Side-chain edits in a minibinder against a Streptomyces ArsC/Spx/MgsR family protein

The binder covers a surface of this Streptomyces ArsC/Spx/MgsR family protein where arginine-bearing loops adjoin a short helical stretch of proline, alanine and glutamate. All structures and outcomes here are computed predictions, not measurements.

Target sequence: MEIWINPACSKCRSALSLLDAEAAQYTVRHYLEEPPTVAERDAVLRRLALEPWDLTRLGEPVAAELGLATWPREAADRTRWIETPAAHPALIQRPVITADDGTAVLGRSPESVRSVLPRHRDTSSAAAEQ

Starting binder, an 88-residue helical miniprotein: GFELYAPYDDSLDDMQDRLERFAREHGFDPGDVFRAFHEVMARVNRRFLRALRRLEDADDERRLRRLLRRYQRRQNRGFRRFVRRFLQ

This is the structural model for those sequences.
């Protein structure tokens, strides 16, 4: 399982705390220092079943500079929404959690973080007294 | 590094989340909300991005944190101004 982390984000810290409490094994991607490629973003969006504008933080000052809030959000615009923001990793909504089976979630609530855990196996629960 | 690029939010709602919640609670299109907020913040955002680029070149962590805290205060004031104007 991989998780995309901004350490300054409280929701990222909460997701990590929950994963640690469940004894989950994961790797951290510091996406601000190692930005996801266009291909990685496209793959994650497909697994999330989200459109690129759903993964884009429009409240960021760089979103305002680029005028992203004015962009059309039609199927024909999907490529532009992936490629242009790829140069600006601050625009990525986080944390993104990708499980080994290829499912992905935006880990912005305890419910979404738990949904990526292997609920049918007690390997992680045996360590944590569940 | 870029860990502190996004606005600091240790104890307060992220501005992204605040704008999304505002749109949802009032039944507005989120795109319209972000556009209106960006208009209110236009000068503040331009000045912040210019200052941020200078500090990233200088590798000055303390000045970066001070810049981010100042921006957060201006962002909070801008949000209150935006709400007032958007609900007129």
């Amino acid at each position: 399982m991989e998780i995309w982390i901004n350490p300054a984000c409280s929701k990222c810290r909460s997701a990590l705390s929950l994963l640690d409490a469940e004894a989950a094994q994961y790797t951290v991607r510091h996406y601000l220092e190692e930005p996801p490629t266009v291909a990685e973003r496209d793959a994650v969006l497909r697994r999330l079943a989200l459109e690129p504008w759903d993964l884009t933080r429009l409240g960021e000052p760089v979103a305002a500079e680029l005028g992203l809030a004015t962009w059309p959000r039609e199927a024909a615009d999907r490529t532009r929404w992936i490629e242009t923001p790829a140069a600006h990793p601050a625009l990525i909504q986080r944390p993104v959690i990708t499980a080994d089976d290829g499912t992905a979630v935006l880990g912005r609530s305890p419910e979404s973080v738990r949904s990526v855990l292997p609920r049918h196996r007690d390997t992680s629960s045996a360590a944590a007294e569940q | 590094g870029f860990e502190l690029y996004a606005p600091y939010d240790d104890s307060l709602d992220d501005m992204q989340d605040r704008l999304e919640r505002f749109a949802r609670e009032h039944g507005f299109d989120p795109g319209d909300v972000f556009r209106a907020f960006h208009e209110v913040m236009a000068r503040v955002n331009r000045r912040f991005l210019r200052a941020l680029r200078r500090l990233e070149d200088a590798d000055d962590e303390r000045r970066l944190r001070r810049l981010l805290r100042r921006y957060q205060r201006r962002q909070n004031r801008g949000f209150r101004r935006f709400v007032r104007r958007f609900l007129q």

Every edit is to the binder, and each variant is built on and compared with the current lead, initially the starting design.

Variant E61Y is predicted to be strongly affinity-enhancing and becomes the current lead. Neither glutamate nor tyrosine at this helix 3 position holds a steady target contact, so the effect is presumably indirect. Binder Asp9 gains packing against target Ala8 and Cys9, and binder Arg53 gains a salt bridge to target Glu65, while binder Asp17 and Arg35 release target Arg108 and Ala69, respectively.

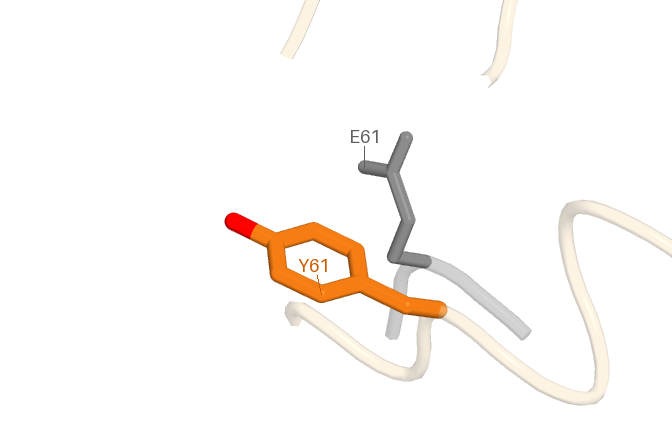
E61Y with the old binder laid onto the new pose, old side chain gray and new orange; target residues, blue in these close-ups, are too distant to be drawn. The close-ups each come from a single predicted structure, whose polar contacts are dashed; some don't hold up in repeat predictions, and the text doesn't count them.

The binder is altered by N45M and F48Y, and its predicted grip loosens. In helix 2, Met45 lies against target Pro61 as the asparagine did, but Tyr48 loses the phenylalanine's contact with that ring, as does binder Leu12. Poorer nonpolar cover of the proline may be responsible, although the edits are not separated.

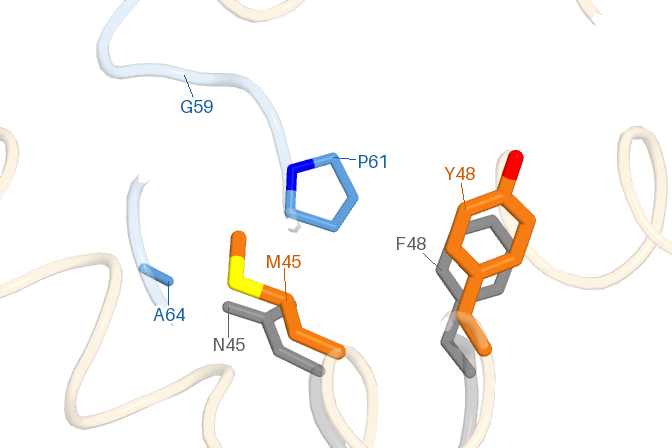
N45M and F48Y with target Gly59, Pro61 and Ala64.

Should the binder carry G31N, its affinity is expected to fall. Binder Gly31, in helix 2, only grazes target Ala69 and Arg73, whereas asparagine hydrogen-bonds to Arg73. However, the bridge from binder Arg53 to target Glu65 disappears, which may outweigh the new bond in this setting.

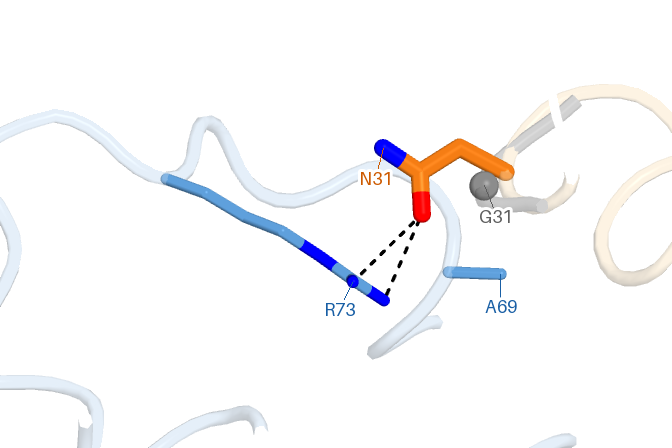
G31N with target Ala69 and Arg73.

Under R53I, the modelled interface becomes much weaker, and the binder can no longer be placed reliably. Isoleucine cannot replace the salt bridge from helix 2 to target Glu65, suggesting that this charge pair helps fix the binder's position.

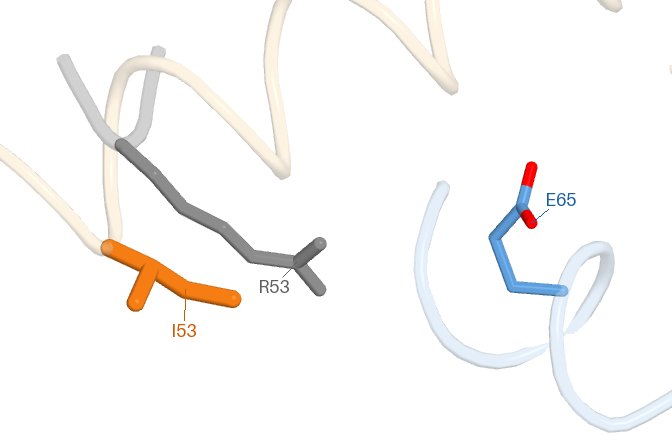
R53I with target Glu65.

Applied together, D10L, D13Q, G31D and N45V are predicted to be highly detrimental to binding. No dependable pose emerges. In the current lead, Asp10 hydrogen-bonds to target Ser10, Asp13 pairs with target Arg57, Arg94 and Arg108, Gly31 lies near target Arg73, and Asn45 meets target Pro61. Removing helix 1 acids from a basic surface is a plausible cause, but no edit is isolated.

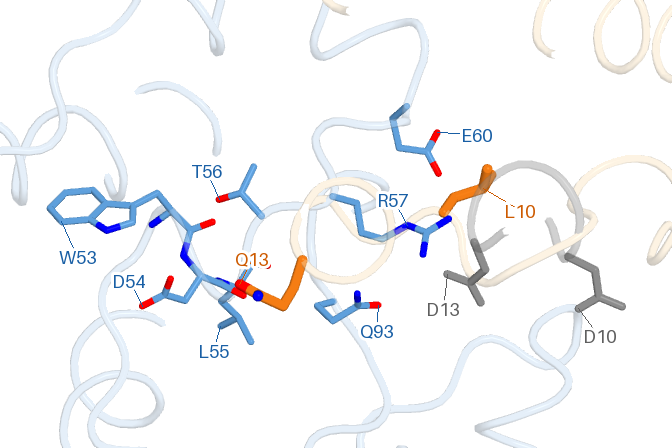
D13Q and D10L laid onto the earlier design's pose, with target residues including Thr56, Arg57, Glu60 and Gln93.

The variant with F2W and D9E is computed to be affinity-enhancing and becomes the current lead. In helix 1, the larger Trp2 keeps the phenylalanine's packing on target Pro7 and Ala8 and also reaches target Arg13. Glu9 retains the aspartate's bridges to target Arg57 and Arg94, still near the like-charged target Glu60, and trades contact with target Cys9 for a hydrogen bond to target Asn6. Either longer reach could account for the gain.

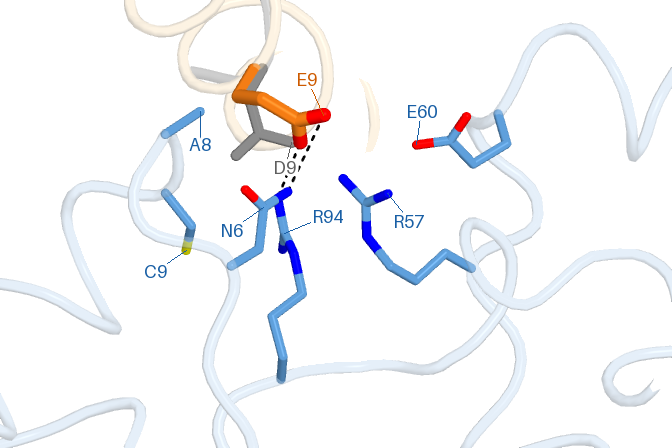
D9E with target Asn6, Ala8, Cys9, Arg57, Glu60 and Arg94.

The edit L49K loosens the binder's predicted grip. Binder Leu49, in helix 2, rests on target Pro61 and Glu65; lysine forms a salt bridge with Glu65 but leaves the proline. Binder Asn45 also loses the proline, and binder Glu9 loses its bridge to target Arg57. Nonpolar packing appears more valuable here than another charge pair.

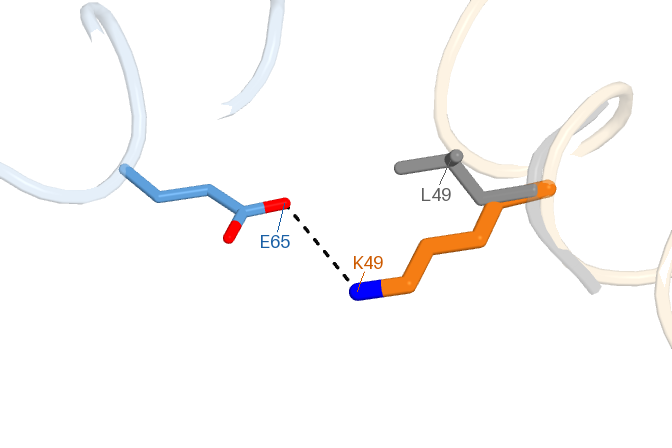
L49K with target Glu65, the old binder laid onto the new pose.

Should the binder carry R35I, its affinity is expected to hold about steady, and the edit is not retained. Isoleucine keeps the arginine's contact with target Thr70 and adds target Ala69, while binder His38 loses target Ala63. This helix 2 position seems not to need a charge.

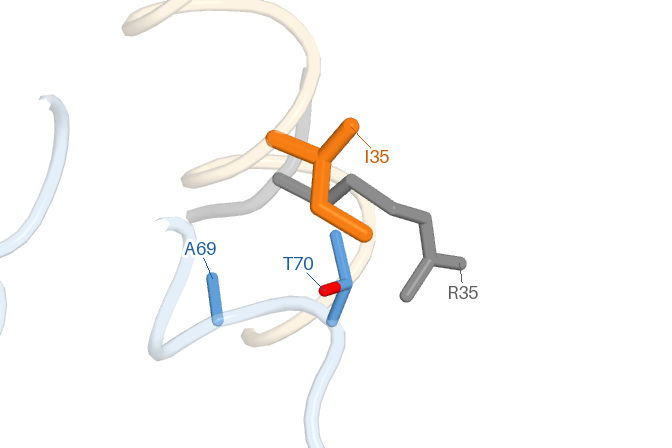
R35I with target Ala69 and Thr70.

Under E9D, N45W, F48R and Q75M, the computed interface becomes far weaker. The shorter Asp9 keeps its bridge to target Arg94 but not Arg57. Trp45 touches target Pro61 and now Ala64, yet Arg48 and binder Tyr71 lose the proline, and Met75 in helix 3 gives up a marginal contact with target Gly59. Disrupted packing around the proline may contribute, though individual effects are unresolved.

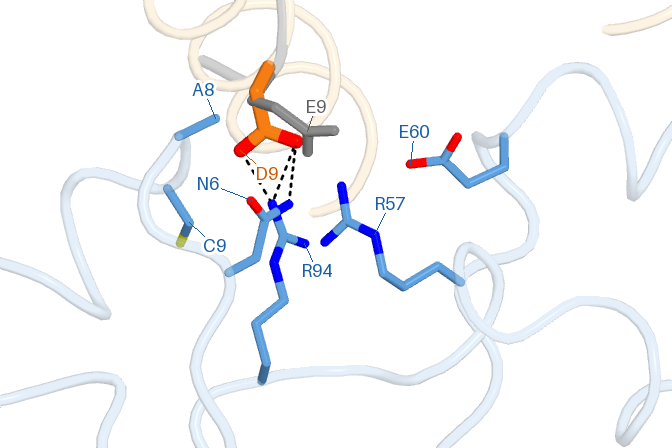
E9D with target Asn6, Ala8, Cys9, Arg57, Glu60 and Arg94.

Applied to this binder, G1P, G31N, F34Y and N45I are predicted to benefit binding, and the variant becomes the current lead. Position 1 makes no steady contact either way, and Tyr34 in helix 2 rests on target Leu58 as phenylalanine did. Asn31 again hydrogen-bonds to target Arg73, this time with binder Arg53 still bridged. Ile45 extends packing from target Pro61 to Ala64, a nonpolar patch that should suit it. Credit cannot be assigned, particularly as G31N alone was unfavorable earlier.

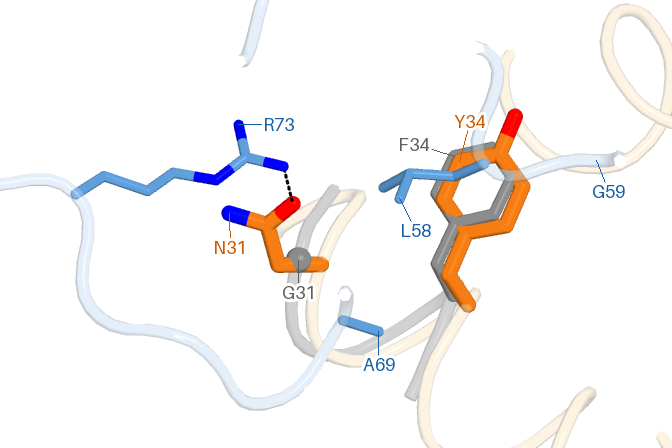
F34Y and G31N with target Leu58, Gly59, Ala69 and Arg73.

The variant with E9A and R53K is predicted to be strongly affinity-lowering. Ala9 forfeits the glutamate's bonds to target Asn6, Arg57 and Arg94, merely brushing target Glu60 and Ala90. Lys53, though still positive, does not hold target Glu65. The binder shifts and its Trp2 comes away from the target, consistent with losing anchors on both helices 1 and 2.

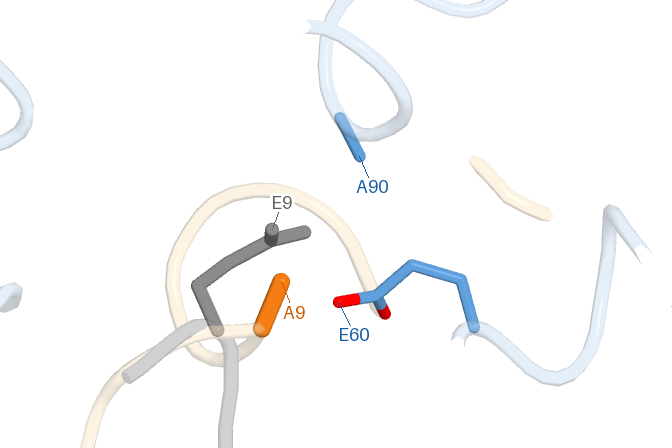
E9A with target Glu60 and Ala90, the old binder laid onto the new pose.

The binder is altered by E9Q, D13V, N31Q and L49E, and its modelled grip loosens sharply. Its placement is too uncertain to assign new contacts. The edits neutralize the acids facing target Arg57, Arg94 and Arg108, lengthen the partner of target Arg73, and put an acid where leucine lay against target Pro61 and Glu65. Lost attraction and added repulsion are both plausible causes.

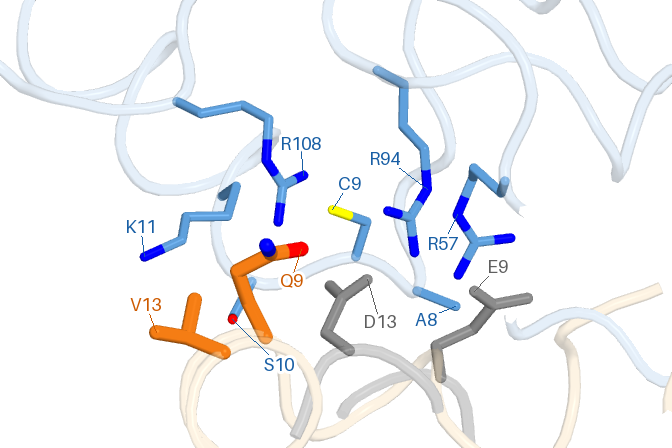
E9Q and D13V laid onto the earlier design's pose, with target residues including Ala8, Arg57, Arg94 and Arg108.

Should the binder carry Y34F and L49Q, its affinity is expected to fall steeply. Again no trustworthy pose results. Phe34 lacks only the hydroxyl of the ring that lay on target Leu58, whereas Gln49 puts a polar amide where leucine covered target Pro61, chemically the larger change.

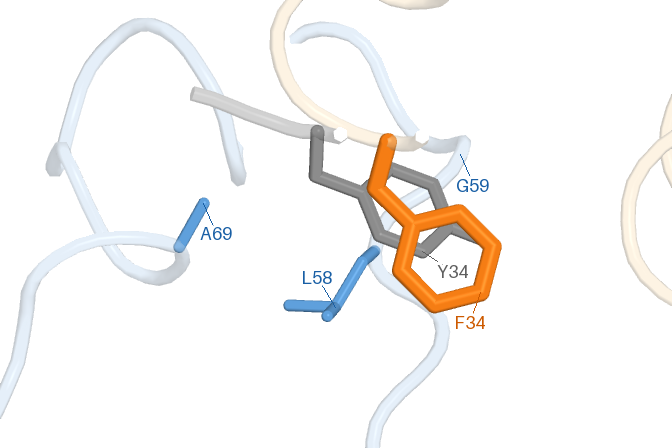
Y34F with target Leu58, Gly59 and Ala69.

Under I45R, the predicted interface weakens. Arginine keeps the isoleucine's packing on target Pro61 and Ala64 and adds a salt bridge to target Glu65. However, binder Arg53 loses that glutamate and binder Phe48 loses the proline, so the new arginine may simply displace existing partners.

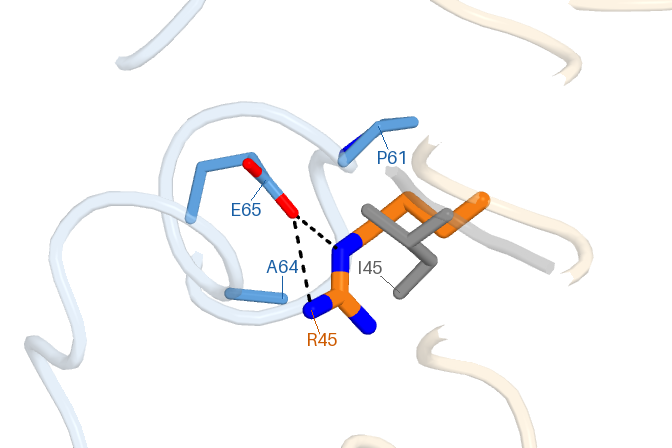
I45R with target Pro61, Ala64 and Glu65.

Applied alone, Y34F is predicted to be roughly neutral for binding, and the current lead stays. Both rings rest on target Leu58, so the hydroxyl appears dispensable. This points to L49Q as the likelier source of the earlier pair's loss.

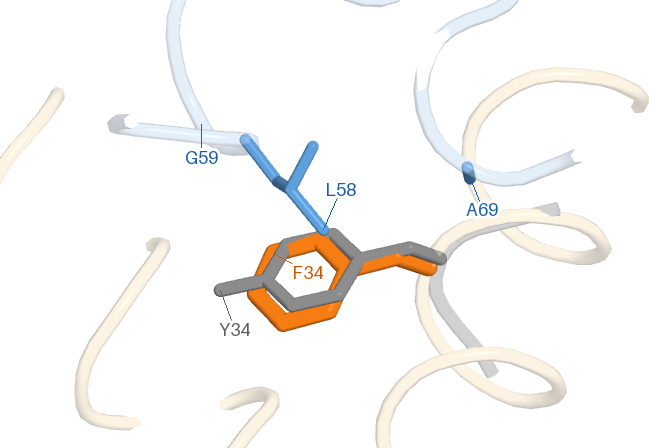
Y34F alone with target Leu58, Gly59 and Ala69.

Variant D13Y is computed to be strongly affinity-lowering. Binder Asp13 bridges target Arg57, Arg94 and Arg108, whereas tyrosine makes no steady contact. A compact carboxylate appears to suit this arginine cluster far better than a bulky neutral ring.

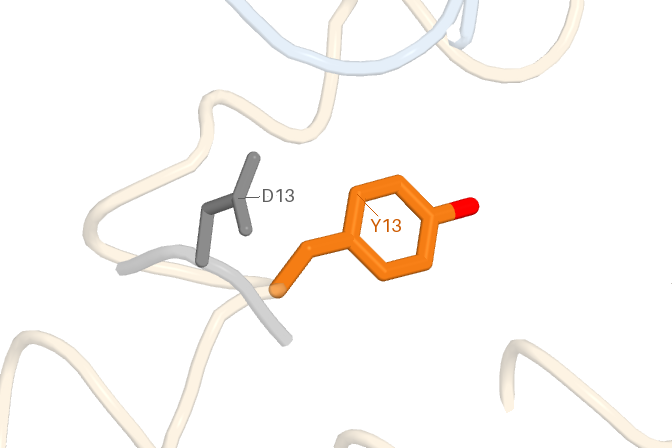
D13Y with the old binder laid onto the new pose, no target residue being close enough to draw.

The best design carries G1P, F2W, D9E, G31N, F34Y, N45I and E61Y. It has a confidently modelled interface and is predicted to bind far better than the start.

Final binder: PWELYAPYEDSLDDMQDRLERFAREHGFDPNDVYRAFHEVMARVIRRFLRALRRLEDADDYRRLRRLLRRYQRRQNRGFRRFVRRFLQ

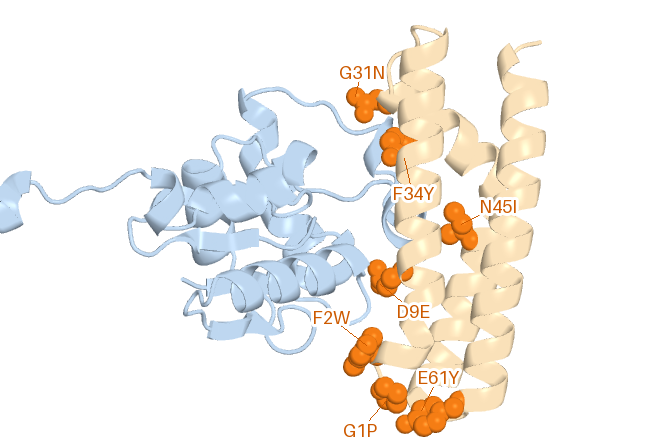
The final complex, target pale blue and binder pale orange, with side chains that differ from the start as orange spheres.

Against this target, the predictions favor acids at binder positions 9 and 13 facing target Arg57, Arg94 and Arg108, and arginine at binder position 53 paired with target Glu65. They favor nonpolar cover of target Pro61 by binder Ile45, Phe48 and Leu49, supported by Leu12 and Tyr71. Tyrosine is preferred to glutamate at binder position 61 despite making no steady contact, and Trp2 over target Pro7, Ala8 and Arg13 is favored in combination with Glu9. Binder position 34 accepts phenylalanine or tyrosine against target Leu58, and position 35 accepts arginine or isoleucine. The predictions disfavor neutralizing the binder's Glu9 or Asp13, replacing its Arg53, or placing charged side chains around target Pro61, even when they gain a salt bridge.